# Designing an antibody Fv against peptidyl-prolyl cis-trans isomerase

The target is peptidyl-prolyl cis-trans isomerase: MTELIIEDINLGTGDEAKAGQEVTVHYTGWLLDGGQKFDSSKDRNQSFSFPLGAGHVIKGWDQGVQGMKVGGVRKLTIPANLGYGARGAGGVIPPNATLVFEVELLAVN

The starting Fv, with its heavy (HC) and light (LC) chains each numbered sequentially: VH: QVQLVQSGAEVKKPGSSVKVSCKASGGNFKKYSISWVRQAPGQGLEYLGEVMPYYGLTNYNKKFKGRVTITADKSTSTAYMELSSLRSEDTAVYYCARETVRIPYLRGYGWYWGQGTMVTVSS VL: DVVMTQSPLSLPVTLGQPASISCRSSQSLDDGNGNSMLNWFQQRPGQSPRRLIYKASNRASGVPDRFSGSGSGTDFTLKISRVEAEDVGVYYCMQSLEAILTFGQGTKLEIK

Here is the predicted structure of the unmutated complex.
Amino acid sequence: MTELIIEDINLGTGDEAKAGQEVTVHYTGWLLDGGQKFDSSKDRNQSFSFPLGAGHVIKGWDQGVQGMKVGGVRKLTIPANLGYGARGAGGVIPPNATLVFEVELLAVN
Amino acid sequence: QVQLVQSGAEVKKPGSSVKVSCKASGGNFKKYSISWVRQAPGQGLEYLGEVMPYYGLTNYNKKFKGRVTITADKSTSTAYMELSSLRSEDTAVYYCARETVRIPYLRGYGWYWGQGTMVTVSS
Amino acid sequence: DVVMTQSPLSLPVTLGQPASISCRSSQSLDDGNGNSMLNWFQQRPGQSPRRLIYKASNRASGVPDRFSGSGSGTDFTLKISRVEAEDVGVYYCMQSLEAILTFGQGTKLEIK
């Protein structure tokens, strides 16, 4: 699998997320293979904000969050080349892992 | 604050094995990748491999042809590197290092080294 | 494996003068996200290495601003604007794009 898969779970009705804006989300992430959850902002009760399209996050996020509207939820299936590649990440993401995220857009600023 | 403390110096004979420990303190051990790098006297740095303690996954430099084994004990926050069939060329300082990663940020966030462990292989 | 080649291998410098170290990789270090996965480490005599620069141009925490990194693709440079006595040591570049990490040969910086 070499392409990003985007599935809108709920369409939002608010402002649209565009590159160059700061966005605030809740997310949960799993490994596609085996389904193990590796992280969730909801478990910490703390939303996550980042500058969209700025290359601060993995490419699957910079591509997949664009076009979301506030209140919306997307499922992103991210192949390794748009995620953490052959090295993986921090003892949590194994090499060459396909990632699944559910991302809820809370705000655009 | 993260610290990596390694086991003490070792003197070994050719053909034997050595196991070096690397104890991490501070932070969440499971969320680190622990890498091993060695440096022969007067030489540069050479990567041996890494372990991802949460999954028990490893990555090895194929140059060592299965002589290196890297493990982790999550209950003690300790990583281990074992090098078998020692040769005089394996005389080196062995370092552990860890990389801090914050998902979903890209890699490259933090890199901290242990103090090093001198392993001398002499006949 | 990605081969990392440094030059010079020995760099005598007068205190207060600039220094420049080159690193070349056998393949591009671009990660597809706009980053170059190139690191610079300093190893002072008798000490463990410490990271100076990550992603080619970003200074690590606590690194003085006289250190700067530049470059992309296959060609990278570490610069010290004014060499101080504490800068004596060996400098290594390292690629972190591929699963097997590789280092340059090292550049020994000495005060002449």

All structures and binding effects here are model predictions, and none is an experimental finding.

## Trial 1

HC R107 lies against target Y84 and R87–A89, hydrogen-bonding to that loop's backbone, while LC N35 grazes target G55. Do HC R107Y and LC N35Y together reduce binding?

Result: No, they greatly increase predicted binding, and this design becomes the template for further mutations. HC Y107 has no stable target contact, LC Y35 hydrogen-bonds to target G55's backbone, and LC A99's backbone bonds to target R87. Removing a positive charge beside that arginine may help, but neither mutation is tested alone.

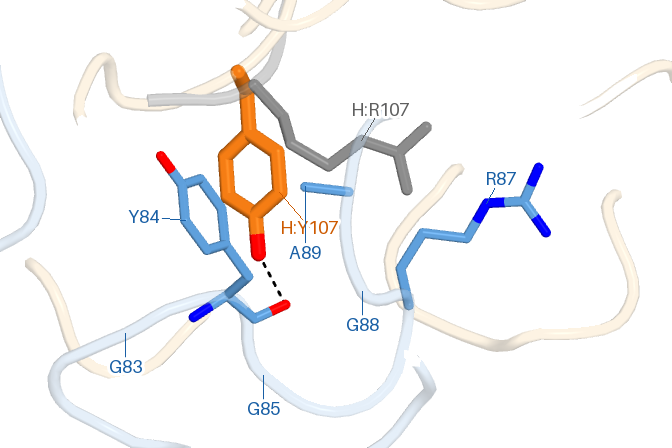
HC R107Y near target Y84 and R87, with the old side chain gray, the new one orange and target residues blue. Throughout, dashed lines are the polar contacts of just the one model drawn; a bond that most other predictions lack is treated as absent in the text.

## Trial 2

HC S33 brushes target G90 and G91. Can you tell me if HC S33A compromises binding?

Result: It doesn't; it strengthens predicted binding and joins the template. Alanine may suit this glycine-rich loop better than a hydroxyl does, though the unchanged contacts offer no explanation.

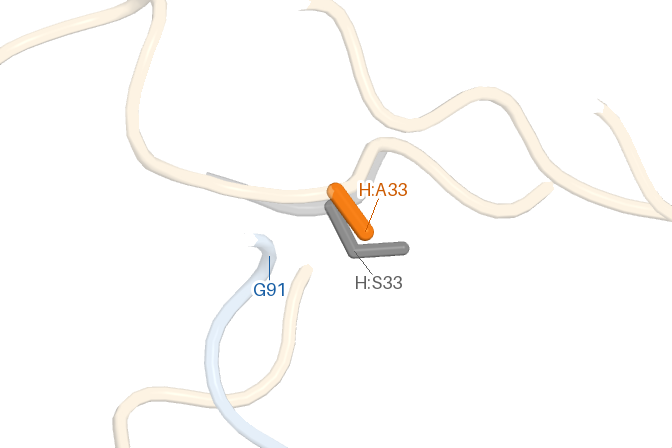
HC S33A beside target G91.

## Trial 3

HC K31 rests on target V92. Does the HC K31R variant bind more tightly than the template?

Result: No, about as tightly in the model, so the template stands. Arginine keeps that contact and adds hydrogen bonds to the target backbone at F38 and G91, which perhaps only replace bonds to water.

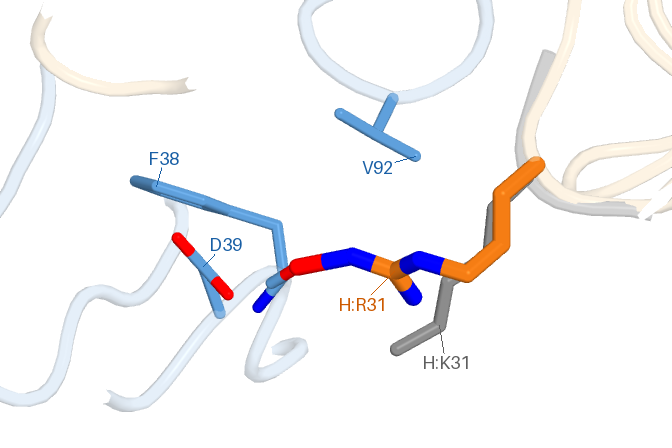
HC K31R with target F38, D39 and V92.

## Trial 4

HC Y55 covers target L31, Q36, V92 and P94. HC I103 nestles among target F38, Y84, I93 and F101. Does combining HC Y55W with HC I103P reduce binding?

Result: Yes, predicted binding falls, and both are dropped. Tryptophan retains tyrosine's contacts, while proline trades target F101 for V92, and HC R102 approaches the like-charged target R44. Proline may distort the loop, but either mutation could be responsible.

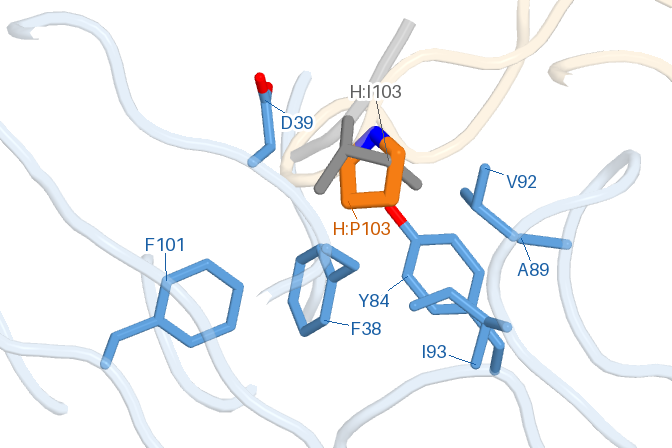
HC I103P among target F38, Y84, V92, I93 and F101.

## Trial 5

HC Y105 leans on target F48, and its backbone hydrogen-bonds to target Y84. Would you say HC Y105R compromises binding?

Result: Yes, modelled binding is compromised, so tyrosine stays. Arginine preserves both contacts, while LC N33 switches its hydrogen bond from target N81 to G83. In this template, a flexible charged chain may cover target F48 less well than a ring.

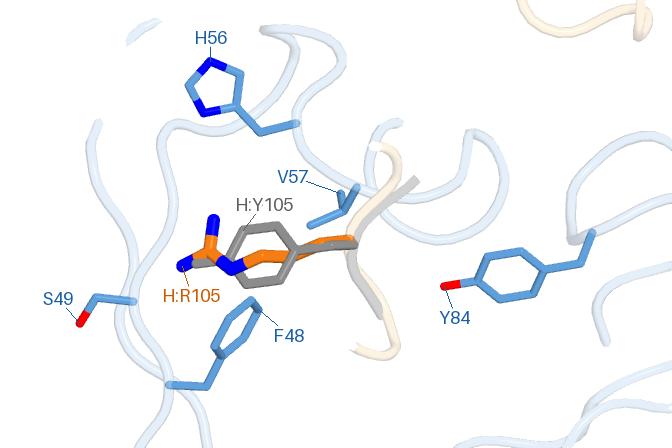
HC Y105R near target F48, H56 and Y84.

## Trial 6

HC Y105S puts a small polar side chain in place of the same ring on target F48. Does this variant bind more tightly than the template?

Result: No, it is predicted to bind less tightly and is set aside. The backbone bond to target Y84 survives, but the F48 contact disappears, which likely explains the loss.

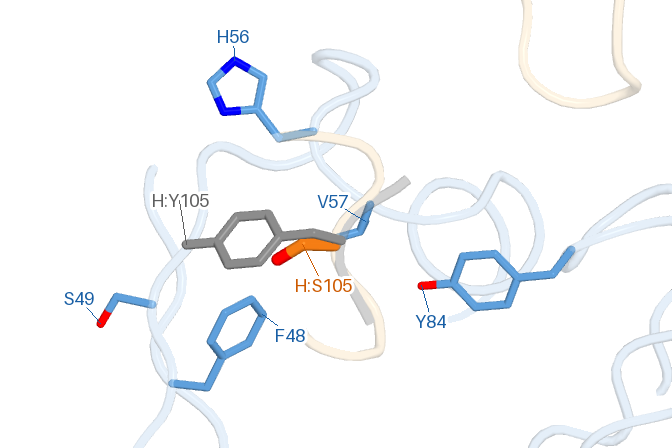
HC Y105S with target F48, H56 and Y84.

## Trial 7

HC Y32 only skims target G91. Does HC Y32Q reduce binding?

Result: No, predicted binding holds, and the template is unchanged. Glutamine makes similarly faint contact with target G90 and G91, suggesting that neither side chain contributes much here.

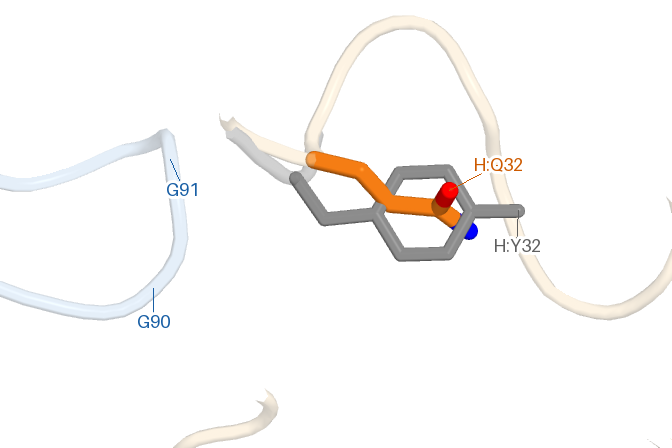
HC Y32Q beside target G90 and G91.

## Trial 8

HC Y54 presses against target Q36, hydrogen-bonding to it and to target K37's backbone. Can you tell me if HC Y54M compromises binding?

Result: It doesn't; computed binding strengthens, and the mutation is kept. Methionine gives up those bonds and just brushes target Q36 and V92. However, HC Y32 now meets target V92, HC A33 forms a backbone hydrogen bond with target G90, and HC M52 shifts from target V92 to P95. A flexible side chain may let its neighbors settle onto this loop.

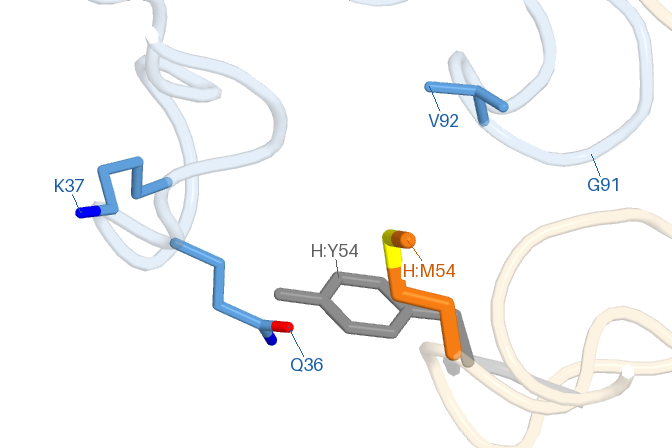
HC Y54M near target Q36, K37 and V92.

## Trial 9

HC Y107 scarcely reaches target H56, and LC N33 lies against target K59. Does the variant with HC Y107H and LC N33S bind more tightly than the template?

Result: No, predicted binding is about as tight, and neither is adopted. Histidine finds no lasting contact and serine still meets target K59, so little seems to change.

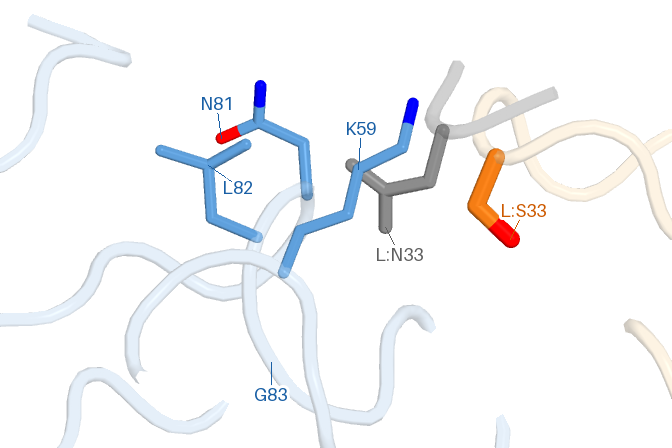
LC N33S with target K59, N81 and G83.

## Trial 10

HC V101 sits on target A89, G90 and V92. Does HC V101A reduce binding?

Result: No, binding holds in the model, and the template keeps valine. Alanine reaches only target A89, but HC E99 gains a salt bridge to target R87, possibly offsetting the lost packing.

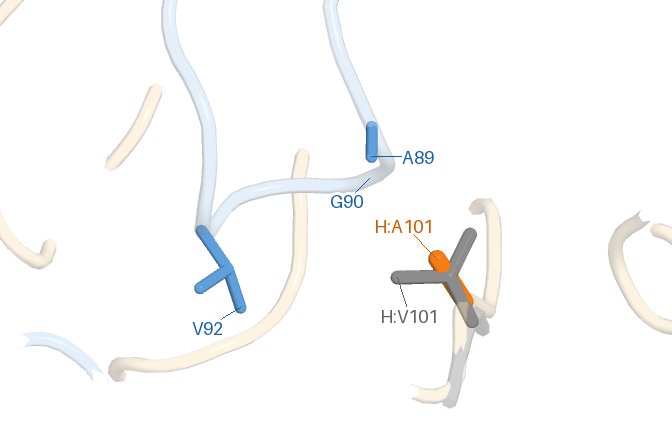
HC V101A against target A89, G90 and V92.

## Trial 11

LC S96 makes glancing contact with target R87. Would you say LC S96T compromises binding?

Result: No, predicted binding is intact, and the template remains as it is. Threonine touches that arginine just as lightly, so its extra methyl group probably adds little.

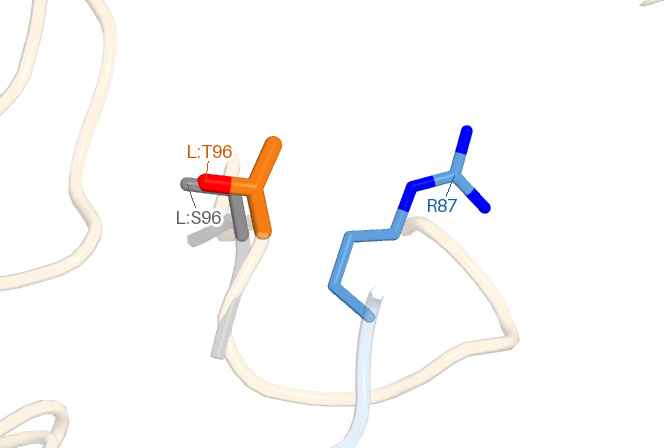
LC S96T beside target R87.

## Trial 12

HC M54 grazes target Q36 and V92, while HC Y105 now spans target F48 and H56. Does the variant with HC M54E and HC Y105I bind more tightly than the template?

Result: No, far less tightly by prediction, and both are discarded. Glutamate hydrogen-bonds to target Q36, isoleucine keeps target F48 but loses H56, and light-chain contacts with target R87 and P95 thin out. A charge near nonpolar surface or a poorly fitting branched side chain could each be costly.

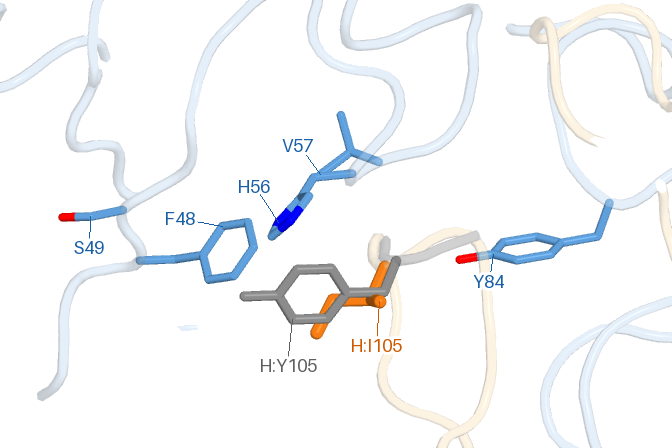
HC Y105I near target F48, H56 and Y84.

## Trial 13

HC K31 touches target V92, and HC Y105 still spans target F48 and H56. Do HC K31M and HC Y105W reduce binding?

Result: Yes, predicted binding drops sharply, so the template stands. Methionine keeps target V92, and tryptophan adds target F50 and V57. Yet HC Y32 and HC V101 lose target V92, and HC M52 loses target P95. The larger ring may lever the antibody off that loop, although its effect is not isolated.

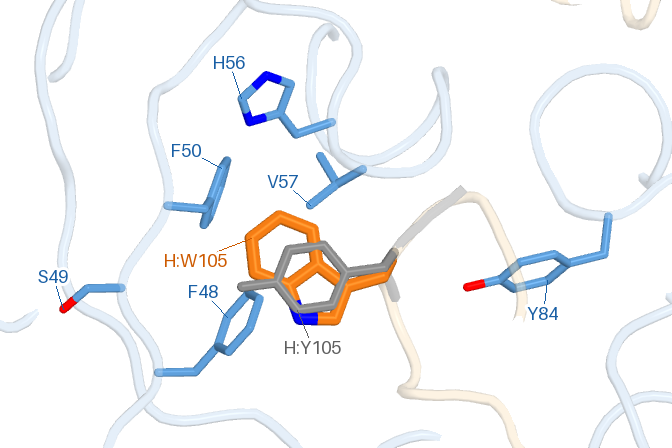
HC Y105W among target F48, F50, H56 and V57.

## Trial 14

HC E50 forms a salt bridge with target R87, and HC R102 rests on target F48. Can you tell me if HC E50R with HC R102K compromises binding?

Result: No, computed binding is intact, though neither is carried forward. HC R50 lies against target R87 despite their like charges and hydrogen-bonds to its backbone, while HC K102 only skims target Y84. The new arginine contacts may compensate for the salt bridge.

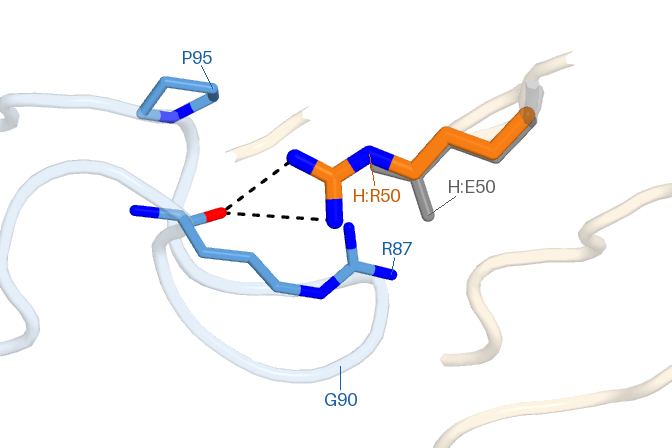
HC E50R with target R87, G90 and P95.

## Trial 15

HC E50 pairs with target R87, and LC Y35 now just brushes target G55. Does the variant with HC E50L and LC Y35A bind more tightly than the template?

Result: No, less tightly in the model, and both are dropped. Leucine hardly reaches target R87, alanine has no stable contact, and LC L97 loses its backbone bond to that arginine. Losing the salt bridge without a substitute is a plausible cause, but removing the tyrosine may matter too.

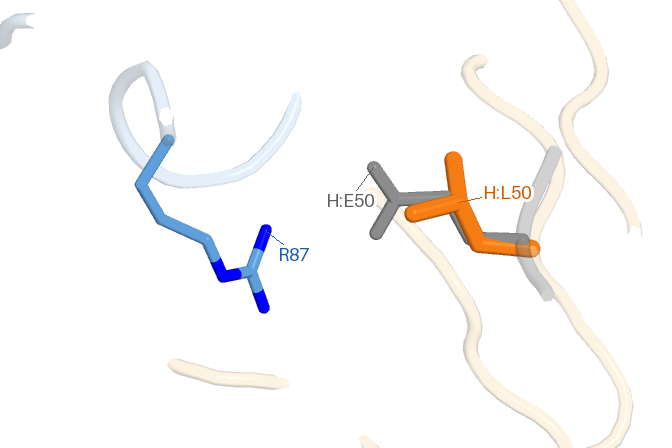
HC E50L beside target R87.

## Trial 16

HC Y105 lies across target F48 and H56, and HC Y107 grazes the same histidine. Do HC Y105R and HC Y107L reduce binding?

Result: No, they increase predicted binding, and both enter the template. Arginine loses target H56, keeps F48 and Y84, and adds a hydrogen bond to target S49's backbone. Leucine has no lasting target contact, while HC P104 gains packing against target Y27. Since HC Y105R alone lowers predicted binding in trial 5, its effect probably depends on context: HC L107 or the intervening HC Y54M may change how the loop sits.

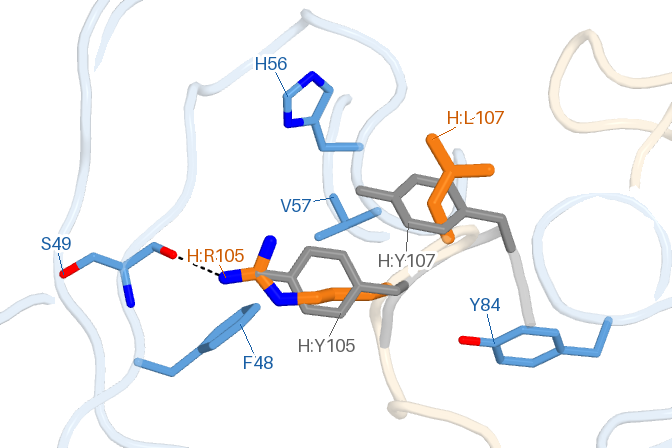
HC Y105R and HC Y107L with target F48, S49, H56 and Y84.

## The final design

The best design carries HC S33A, Y54M, Y105R and R107L with LC N35Y, and is predicted to bind far better than the start: VH: QVQLVQSGAEVKKPGSSVKVSCKASGGNFKKYAISWVRQAPGQGLEYLGEVMPMYGLTNYNKKFKGRVTITADKSTSTAYMELSSLRSEDTAVYYCARETVRIPRLLGYGWYWGQGTMVTVSS VL: DVVMTQSPLSLPVTLGQPASISCRSSQSLDDGNGYSMLNWFQQRPGQSPRRLIYKASNRASGVPDRFSGSGSGTDFTLKISRVEAEDVGVYYCMQSLEAILTFGQGTKLEIK

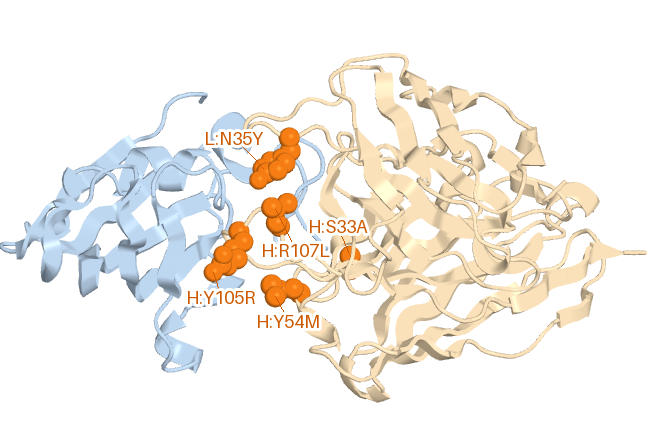
The final complex, with the target pale blue, the binder pale orange and side chains that differ from the start as orange spheres.

## What this target wants

The predictions favor a nonpolar loop tip in the target's aromatic pocket. HC I103, P104 and L106 together meet target F38, F48, V57, W61 and Y84, with their backbones hydrogen-bonded to the target. Along target A89–P95, the favored arrangement has a small alanine at HC 33, a flexible methionine at HC 54 and tyrosine retained at HC 55. Target R87 appears to want a polar partner at HC 50, offering a salt bridge or a hydrogen bond.

At HC 105, the predictions favor covering target F48 with tyrosine, or with arginine in the final context. They also favor an uncharged HC 107 and tyrosine at LC 35, though only paired mutations support this.

They argue against serine at HC 105 and, less certainly because other mutations accompany them, against isoleucine or tryptophan there, proline at HC 103, glutamate at HC 54 and leucine at HC 50. Extra contacts at a single residue do not reliably improve predicted binding, so judge each mutation by how the whole interface responds.